# Substitutions in a nanobody directed at a DUF4123 protein

The target is a DUF4123 domain-containing protein from Ideonella sakaiensis, and the sequence used may represent one domain of it.

Target sequence: MRTQLWRDAAEASVYVVLDGAQNPTLLDVFFEHPDLGHECLMGGVLEPDMQEVAPYVVALPEEHPFTEWLLAQGWAQNWGVFAISPGDLGDVWRHLRRTFRVQSPEGEVLYFRFYDPRVLRAFLPTCDTGQLKEFFGPVRHFLCEDEAGQGALLYSLAEDGTLVTQAVAGKGA

Starting binder, a 113-residue nanobody: QVQLVESGGGLVQPGRSLRLSCAASGYTSSIFEMAWYRQAPGKQRELVASILYNGITIYADSVKGRFTISRDNGKNTVYLQMNSLKPEDTAVYYCNVNAPTYWGQGTQVTVSS

Predicted starting complex, target first:
Amino acid sequence: MRTQLWRDAAEASVYVVLDGAQNPTLLDVFFEHPDLGHECLMGGVLEPDMQEVAPYVVALPEEHPFTEWLLAQGWAQNWGVFAISPGDLGDVWRHLRRTFRVQSPEGEVLYFRFYDPRVLRAFLPTCDTGQLKEFFGPVRHFLCEDEAGQGALLYSLAEDGTLVTQAVAGKGA
Amino acid sequence: QVQLVESGGGLVQPGRSLRLSCAASGYTSSIFEMAWYRQAPGKQRELVASILYNGITIYADSVKGRFTISRDNGKNTVYLQMNSLKPEDTAVYYCNVNAPTYWGQGTQVTVSS
């Protein structure tokens, strides 16, 4: 799993989108690691109780106590989804925020919890090529735990825009 | 102003069934995802089940095969049919729409002999 996340480290960075509602200590962990780049997908100034449940994108360093904690404590817990992109945190954040915040025809903001592994695994196979191109944007790969929690799934787009799903080793392998 | 009205909770014996419902008002369009979460005393809130606008359902492992989520898009209402209830299912059950934003006040489900 580490090999798959950082295999292109010279050309791409690793990000993780974490569900604050599934990980109630997340804001405390950010406070303890002020060197971590992170952004809230809700954006703006939030009430404290909303901050605690919001989704966050984190630039994930390969060699870092946060990374060790996340992979040790968070695997198979539905905490989030990894993204691999040549874009910087700002580029990835702007894209993921647009993916998260869907506007209805009536102008209402609807939230798409793509960062829940259960949702991502169920949703991606239903997408056509246009939907996939829009979903991936500047992201080359998404990665999350498989349903059993022992392995991982790596998602990519083929040149023709179709979804490629690869089973890869998870944390325990 | 979005409001969520939950109903159907109560005290039941193990092995019995309950049906929860939650109506969301104040939306003019179909809600993308509707869900049920639960929180037992001293535990973290956990997803029980969710259902997307296109019918895709997601269940916690602990409830698969016993609970069924469904929705009525015309009424923006979500249902949770809970069969074969166990004491471990005792919790406050929360309706959620458009997470992380709108949560119901919760309805108590108690499974006790």

The site spans the target's strand and loop residues from V102 to R113, a helical stretch from R118 to T126, and outlying residues such as P24, V53 and E147. Numbering runs sequentially along each chain rather than by an antibody scheme. All structures and outcomes described here are computed, not measured. Each trial makes substitutions in the incumbent, the best binder so far, and is compared with it.

## Trial 1: S29R + S50A

Binder S29, in CDR1, touches target E106 and hydrogen-bonds to E108, while binder S50, in CDR2, grazes target R113. Predicted binding is sharply reduced, and the starting design remains the incumbent. The variant cannot be placed reliably on the target. Arginine might seem suited to nearby glutamates, but removing two serine hydroxyls may cost more than its charge offers.

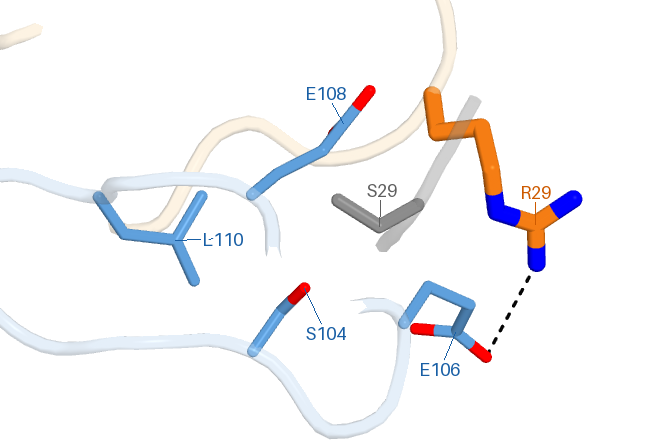
S29R beside target S104, E106 and E108, with the old side chain gray, the new one orange and target residues blue. The close-ups each come from a single predicted structure, whose polar contacts are dashed; the text follows the consensus of the predictions, so the two can differ.

## Trial 2: S29Y + F32D + A99F + P100F

Besides S29, this trial alters binder F32, which rests against target L110 and F112, and two CDR3 residues: A99, against target R113, and P100, among target M42, M50, V53, A54, F100 and Y111. The combination is expected to reduce affinity greatly and is discarded. No dependable complex emerges; a charge on a hydrophobic patch and crowding by new rings are both plausible causes.

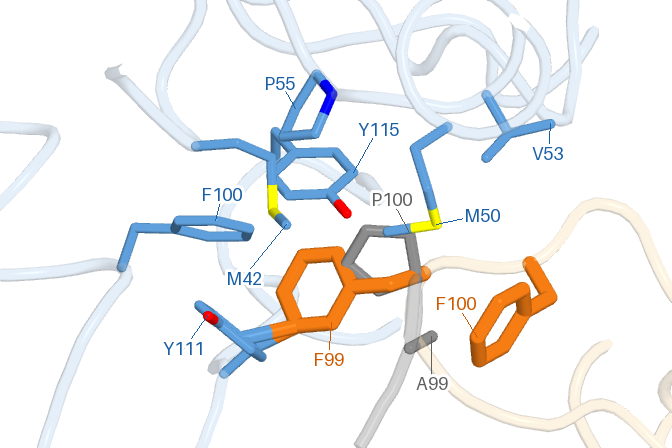
P100F and A99F near target M42, M50, V53 and Y111.

## Trial 3: I58F + N98G

Binder I58, in CDR2, lies against target R118 and V119. Binder N98, in CDR3, hydrogen-bonds to the backbone of target V109 and Y111. Predicted binding falls steeply, so the incumbent stands. The binding mode is uncertain, but glycine cannot supply asparagine's side-chain hydrogen bonds, and phenylalanine may fit the helix poorly.

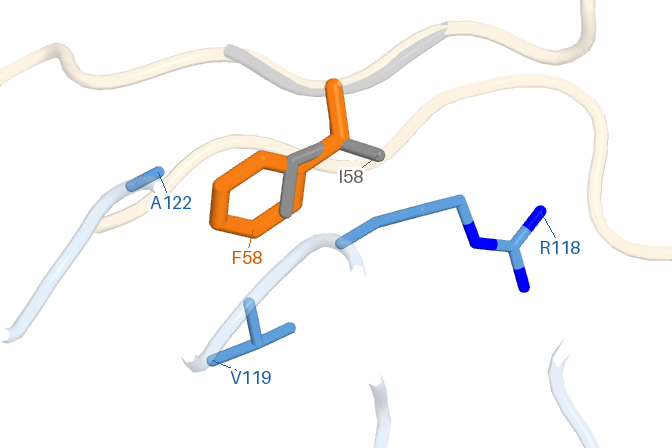
I58F laid onto the earlier design's pose, beside target R118, V119 and A122.

## Trial 4: S50D + I58F

The same ring replaces binder I58 at target R118 and V119, now with aspartate replacing binder S50 at the edge of target R113. Predicted binding is again much reduced, and neither substitution is kept. With no credible arrangement, there is no evidence of a new salt bridge. The recurrence of I58F makes it a suspect without isolating it.

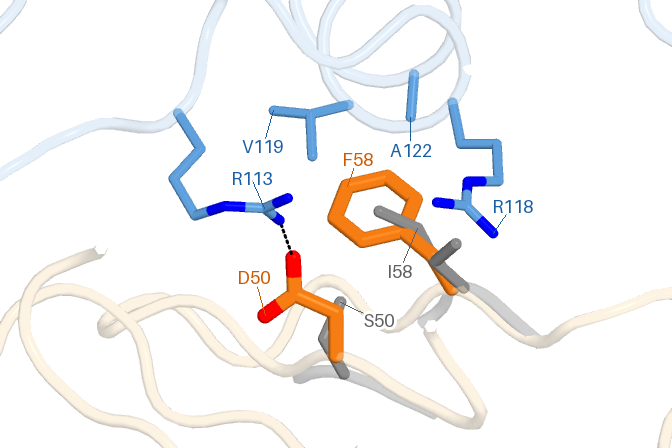
I58F and S50D near target R113, R118 and V119.

## Trial 5: L52F + P100L

Binder L52, in CDR2, has no persistent target contact, whereas binder P100 sits among the hydrophobic residues around target V53. The pair is expected to enhance affinity, and the variant becomes the incumbent.

Binder F52 reaches target V119 and F123, and binder F32 and I56 also gain contact with F123. Binder L100 keeps only target M50 and V53, and binder L47 loses target R118. Fuller burial of the hydrophobic helix face probably outweighs these losses, although the two substitutions cannot be credited separately.

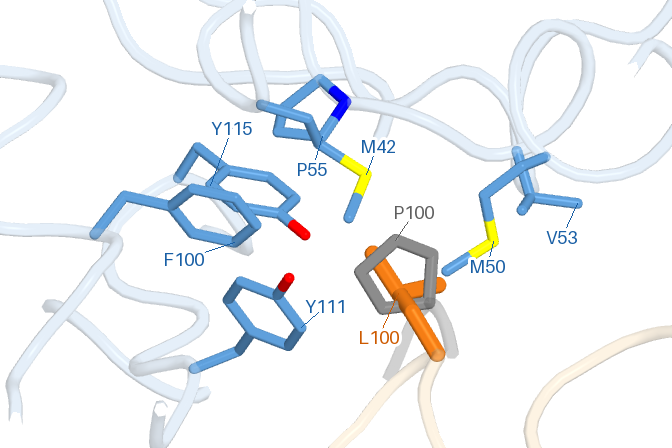
P100L among target M42, M50, V53 and Y111.

## Trial 6: Y27W + I56E

Binder Y27, in CDR1, only brushes target E108, while binder I56, in CDR2, covers target A122 and F123. A large loss of affinity is predicted, leaving the incumbent in place. Although the complex is poorly defined, glutamate against a nonpolar helix face is a likely liability.

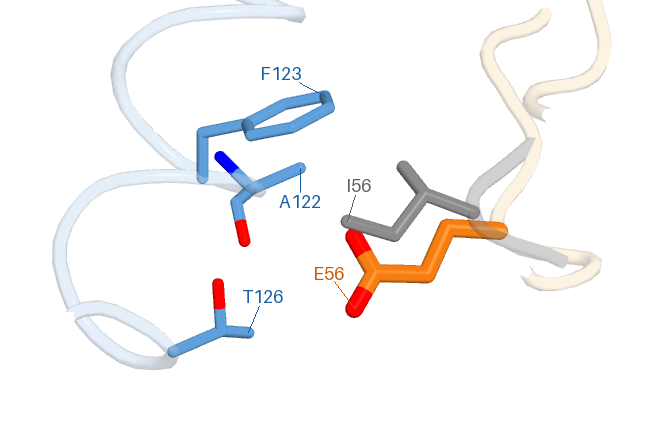
I56E laid onto the earlier design's pose, beside target A122, F123 and T126.

## Trial 7: E33D + A99W

Binder E33, in CDR1, forms a salt bridge with target R113, and binder A99 lies against target Y111 and R113. Predicted binding is strongly reduced, and the pair is dropped. No reliable geometry results. Aspartate keeps the charge but may fall short of the arginine, and tryptophan may overfill alanine's space.

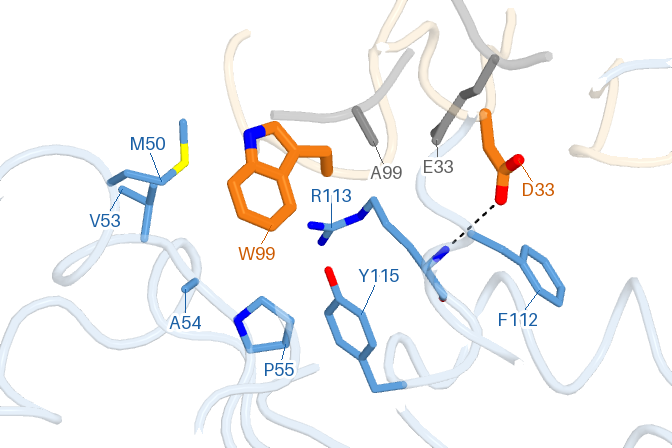
A99W and E33D near target V53, F112 and R113.

## Trial 8: F32Y + S50G

In the incumbent, binder F32 contacts target F112 and F123, and binder S50 hydrogen-bonds to target R113. These modest changes are expected to reduce affinity considerably and are not retained. The variant's placement is uncertain, but the chemistry suggests two costs: one hydroxyl enters a nonpolar cluster, and another is taken from a polar partner.

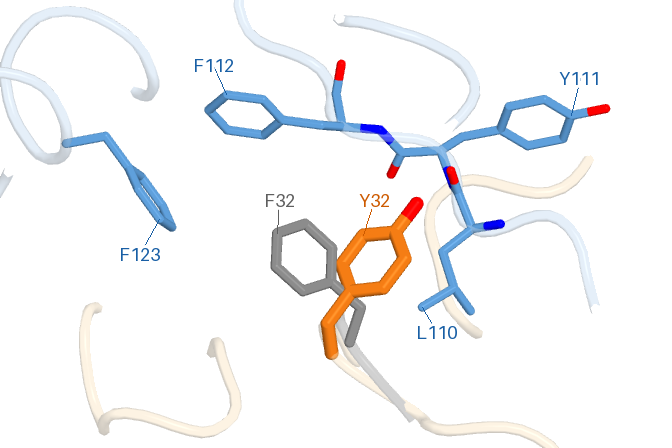
F32Y laid onto the earlier design's pose, near target L110, F112 and F123.

## Trial 9: S29F + F52Y + I58Y + L100D

Binder S29 hydrogen-bonds to target E108. Binder F52 meets target V119 and F123, binder I58 meets target R118 and V119, and binder L100 meets target M50 and V53. The incumbent survives, as predicted binding is heavily reduced. No trustworthy complex forms; a lost hydrogen bond and polar groups at hydrophobic contacts could all contribute.

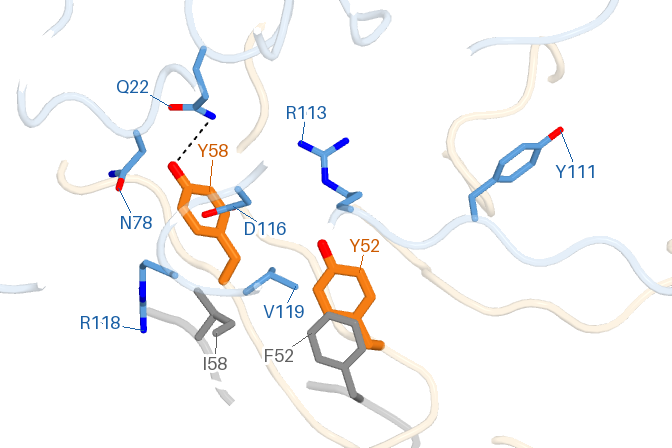
F52Y and I58Y near target R113, D116, R118 and V119.

## Trial 10: T28Y + S29H + F32V + N98D

Binder T28 skims target E106, binder S29 bonds to target E108, binder F32 contacts target F112 and F123, and binder N98 bonds to the target's strand backbone. Predicted affinity drops markedly, and the set is rejected. Without a dependable structure the cause is open, though valine may be too short and aspartate lacks asparagine's hydrogen-bond donor.

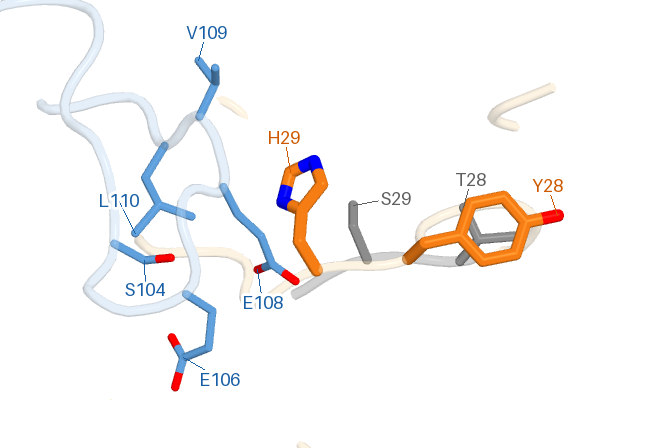
S29H and T28Y beside target S104, E106 and E108.

## Trial 11: S29K + F52L

Lysine replaces binder S29, the hydrogen-bond partner of target E108, and leucine returns in place of binder F52, which touches target V119 and F123. Predicted binding is greatly reduced, so the incumbent is unchanged.

Binder K29 touches target E106 but loses the bond to E108. Binder L52 makes no lasting contact, and binder F32 loses target F123. This supports a role for the ring at position 52, although the lysine may share the blame.

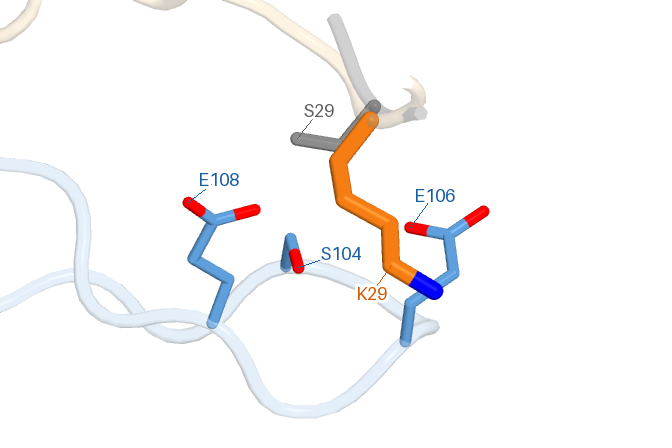
S29K beside target S104, E106 and E108.

## Trial 12: S50F + N54D + N98L + L100P

Binder S50 and N98 hydrogen-bond to target R113 and the strand backbone, respectively. Binder N54, in CDR2, grazes target F123, and binder L100 touches target M50 and V53. The variant is expected to bind far more weakly and is set aside. Its position is unresolved, plausibly because two polar anchors become hydrocarbon side chains.

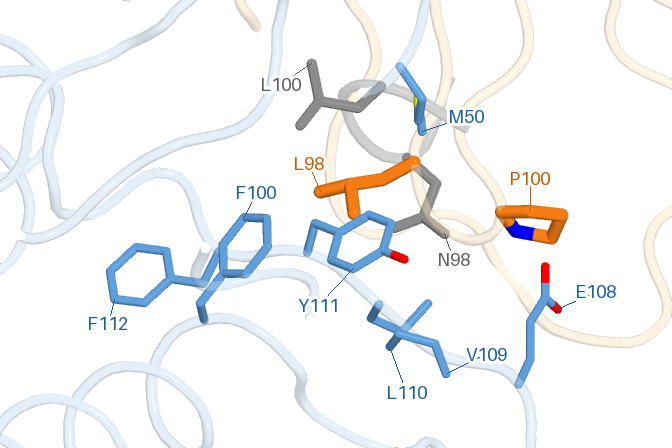
N98L and L100P laid onto the earlier design's pose, near target M50, V109 and Y111.

## Trial 13: S29D + I58V

Binder S29 contacts target E106 and E108, and binder I58 lies on target R118 and V119. Predicted binding is improved, making this variant the incumbent.

Binder D29 hydrogen-bonds to target S104 and the backbone of E108, while binder Y27 gains a bond to E108. These bonds may offset the like charges of target E106 and E108 close by. Binder V58 preserves both helix contacts with less bulk. Either substitution could account for the gain.

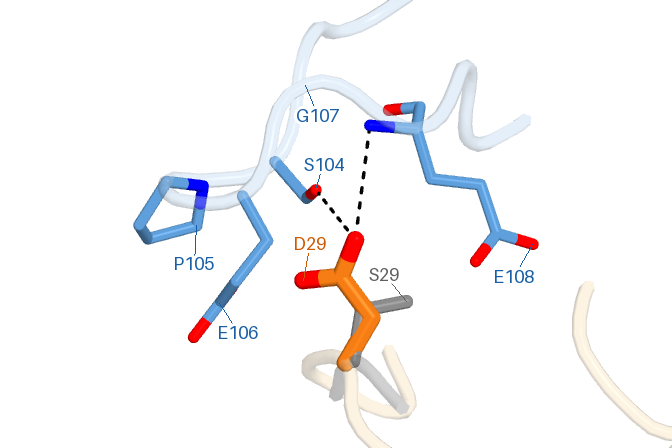
S29D beside target S104, E106 and E108.

## Trial 14: D29S + F32I + Y53W + I56M

Binder D29 bonds to target S104 and E108, and binder F32 touches target L110, F112 and F123. In CDR2, binder Y53 meets target F123, and binder I56 meets target A122, F123 and T126. Together the substitutions are expected to enhance affinity, and all are carried forward.

Binder S29 bonds to target E108 without charge repulsion. Binder I32 contacts target V102, L110 and F112, W53 spans target F112 and F123, and M56 retains target A122 and F123. Binder F52 shifts from target F123 to F112, L47 regains target R118, and Y27 loses its bond to target E108. A better-fitting hydrophobic cluster is a reasonable explanation, but no single substitution is isolated.

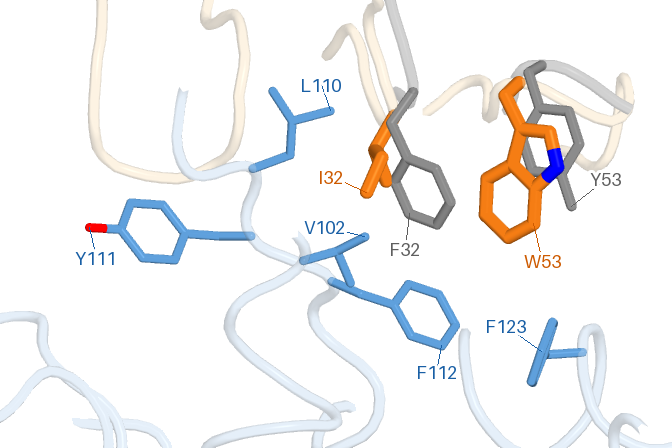
F32I and Y53W among target V102, L110, F112 and F123.

## Trial 15: S50N + F52S

Binder S50 hydrogen-bonds to target R113, and binder F52 rests on target F112 and V119. Predicted binding is severely reduced, and the incumbent holds. The variant has no well-supported placement. Serine probably leaves a gap where the ring sat, and asparagine may not reproduce the geometry of the bond to arginine.

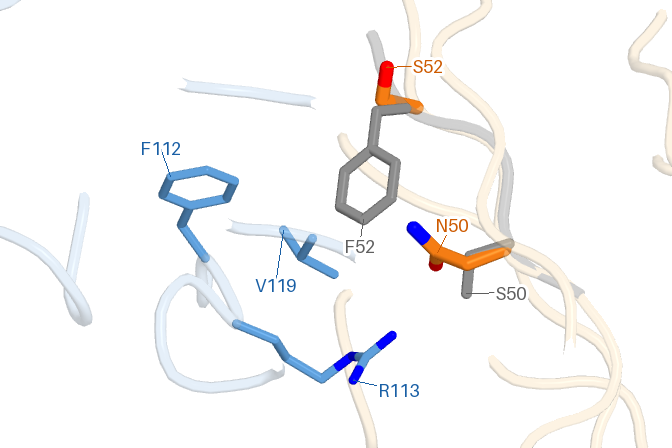
F52S and S50N laid onto the earlier design's pose, beside target F112, R113 and V119.

## The resulting design

The best design is that of trial 14, which differs from the start by F32I + L52F + Y53W + I56M + I58V + P100L. Its predicted binding is greatly improved over the start, and its interface is modelled with confidence.

Final sequence: QVQLVESGGGLVQPGRSLRLSCAASGYTSSIIEMAWYRQAPGKQRELVASIFWNGMTVYADSVKGRFTISRDNGKNTVYLQMNSLKPEDTAVYYCNVNALTYWGQGTQVTVSS

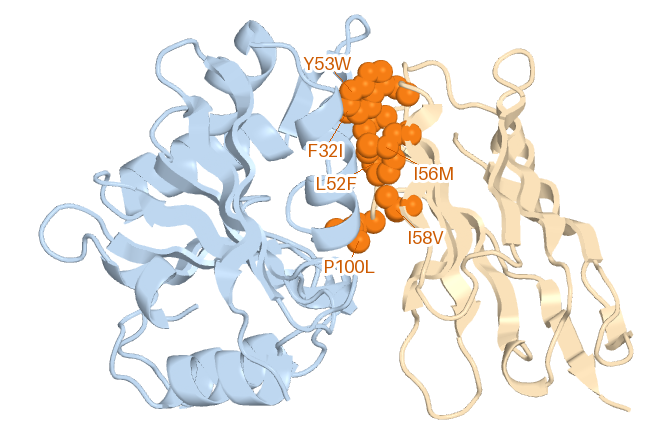
The whole final complex, with the target pale blue, the binder pale orange and side chains that differ from the start as orange spheres.

## What the target wants from a binder

The predictions favor hydrophobic cover over target L110, F112, V119, A122 and F123: aromatic rings at binder positions 52 and 53, isoleucine at 32, methionine at 56 and a compact branched residue at 58. Binder L100 adds a nonpolar contact with target V53.

They also favor keeping the polar anchors. Binder E33 and S50 engage target R113, N98 bonds to the backbone of target V109 and Y111, and a short hydrogen-bonding residue at 29 meets target E108. Binder Y102 also bonds to target E108, and framework K64 pairs with target E147, though neither was varied.

Variants predicted to bind worse carry large or basic residues at binder position 29, rings at 58 or 99, acids at 32, 56 or 100, or any tested replacement of E33, S50 or N98. Because substitutions always came in groups, these are patterns to avoid rather than verdicts on single residues.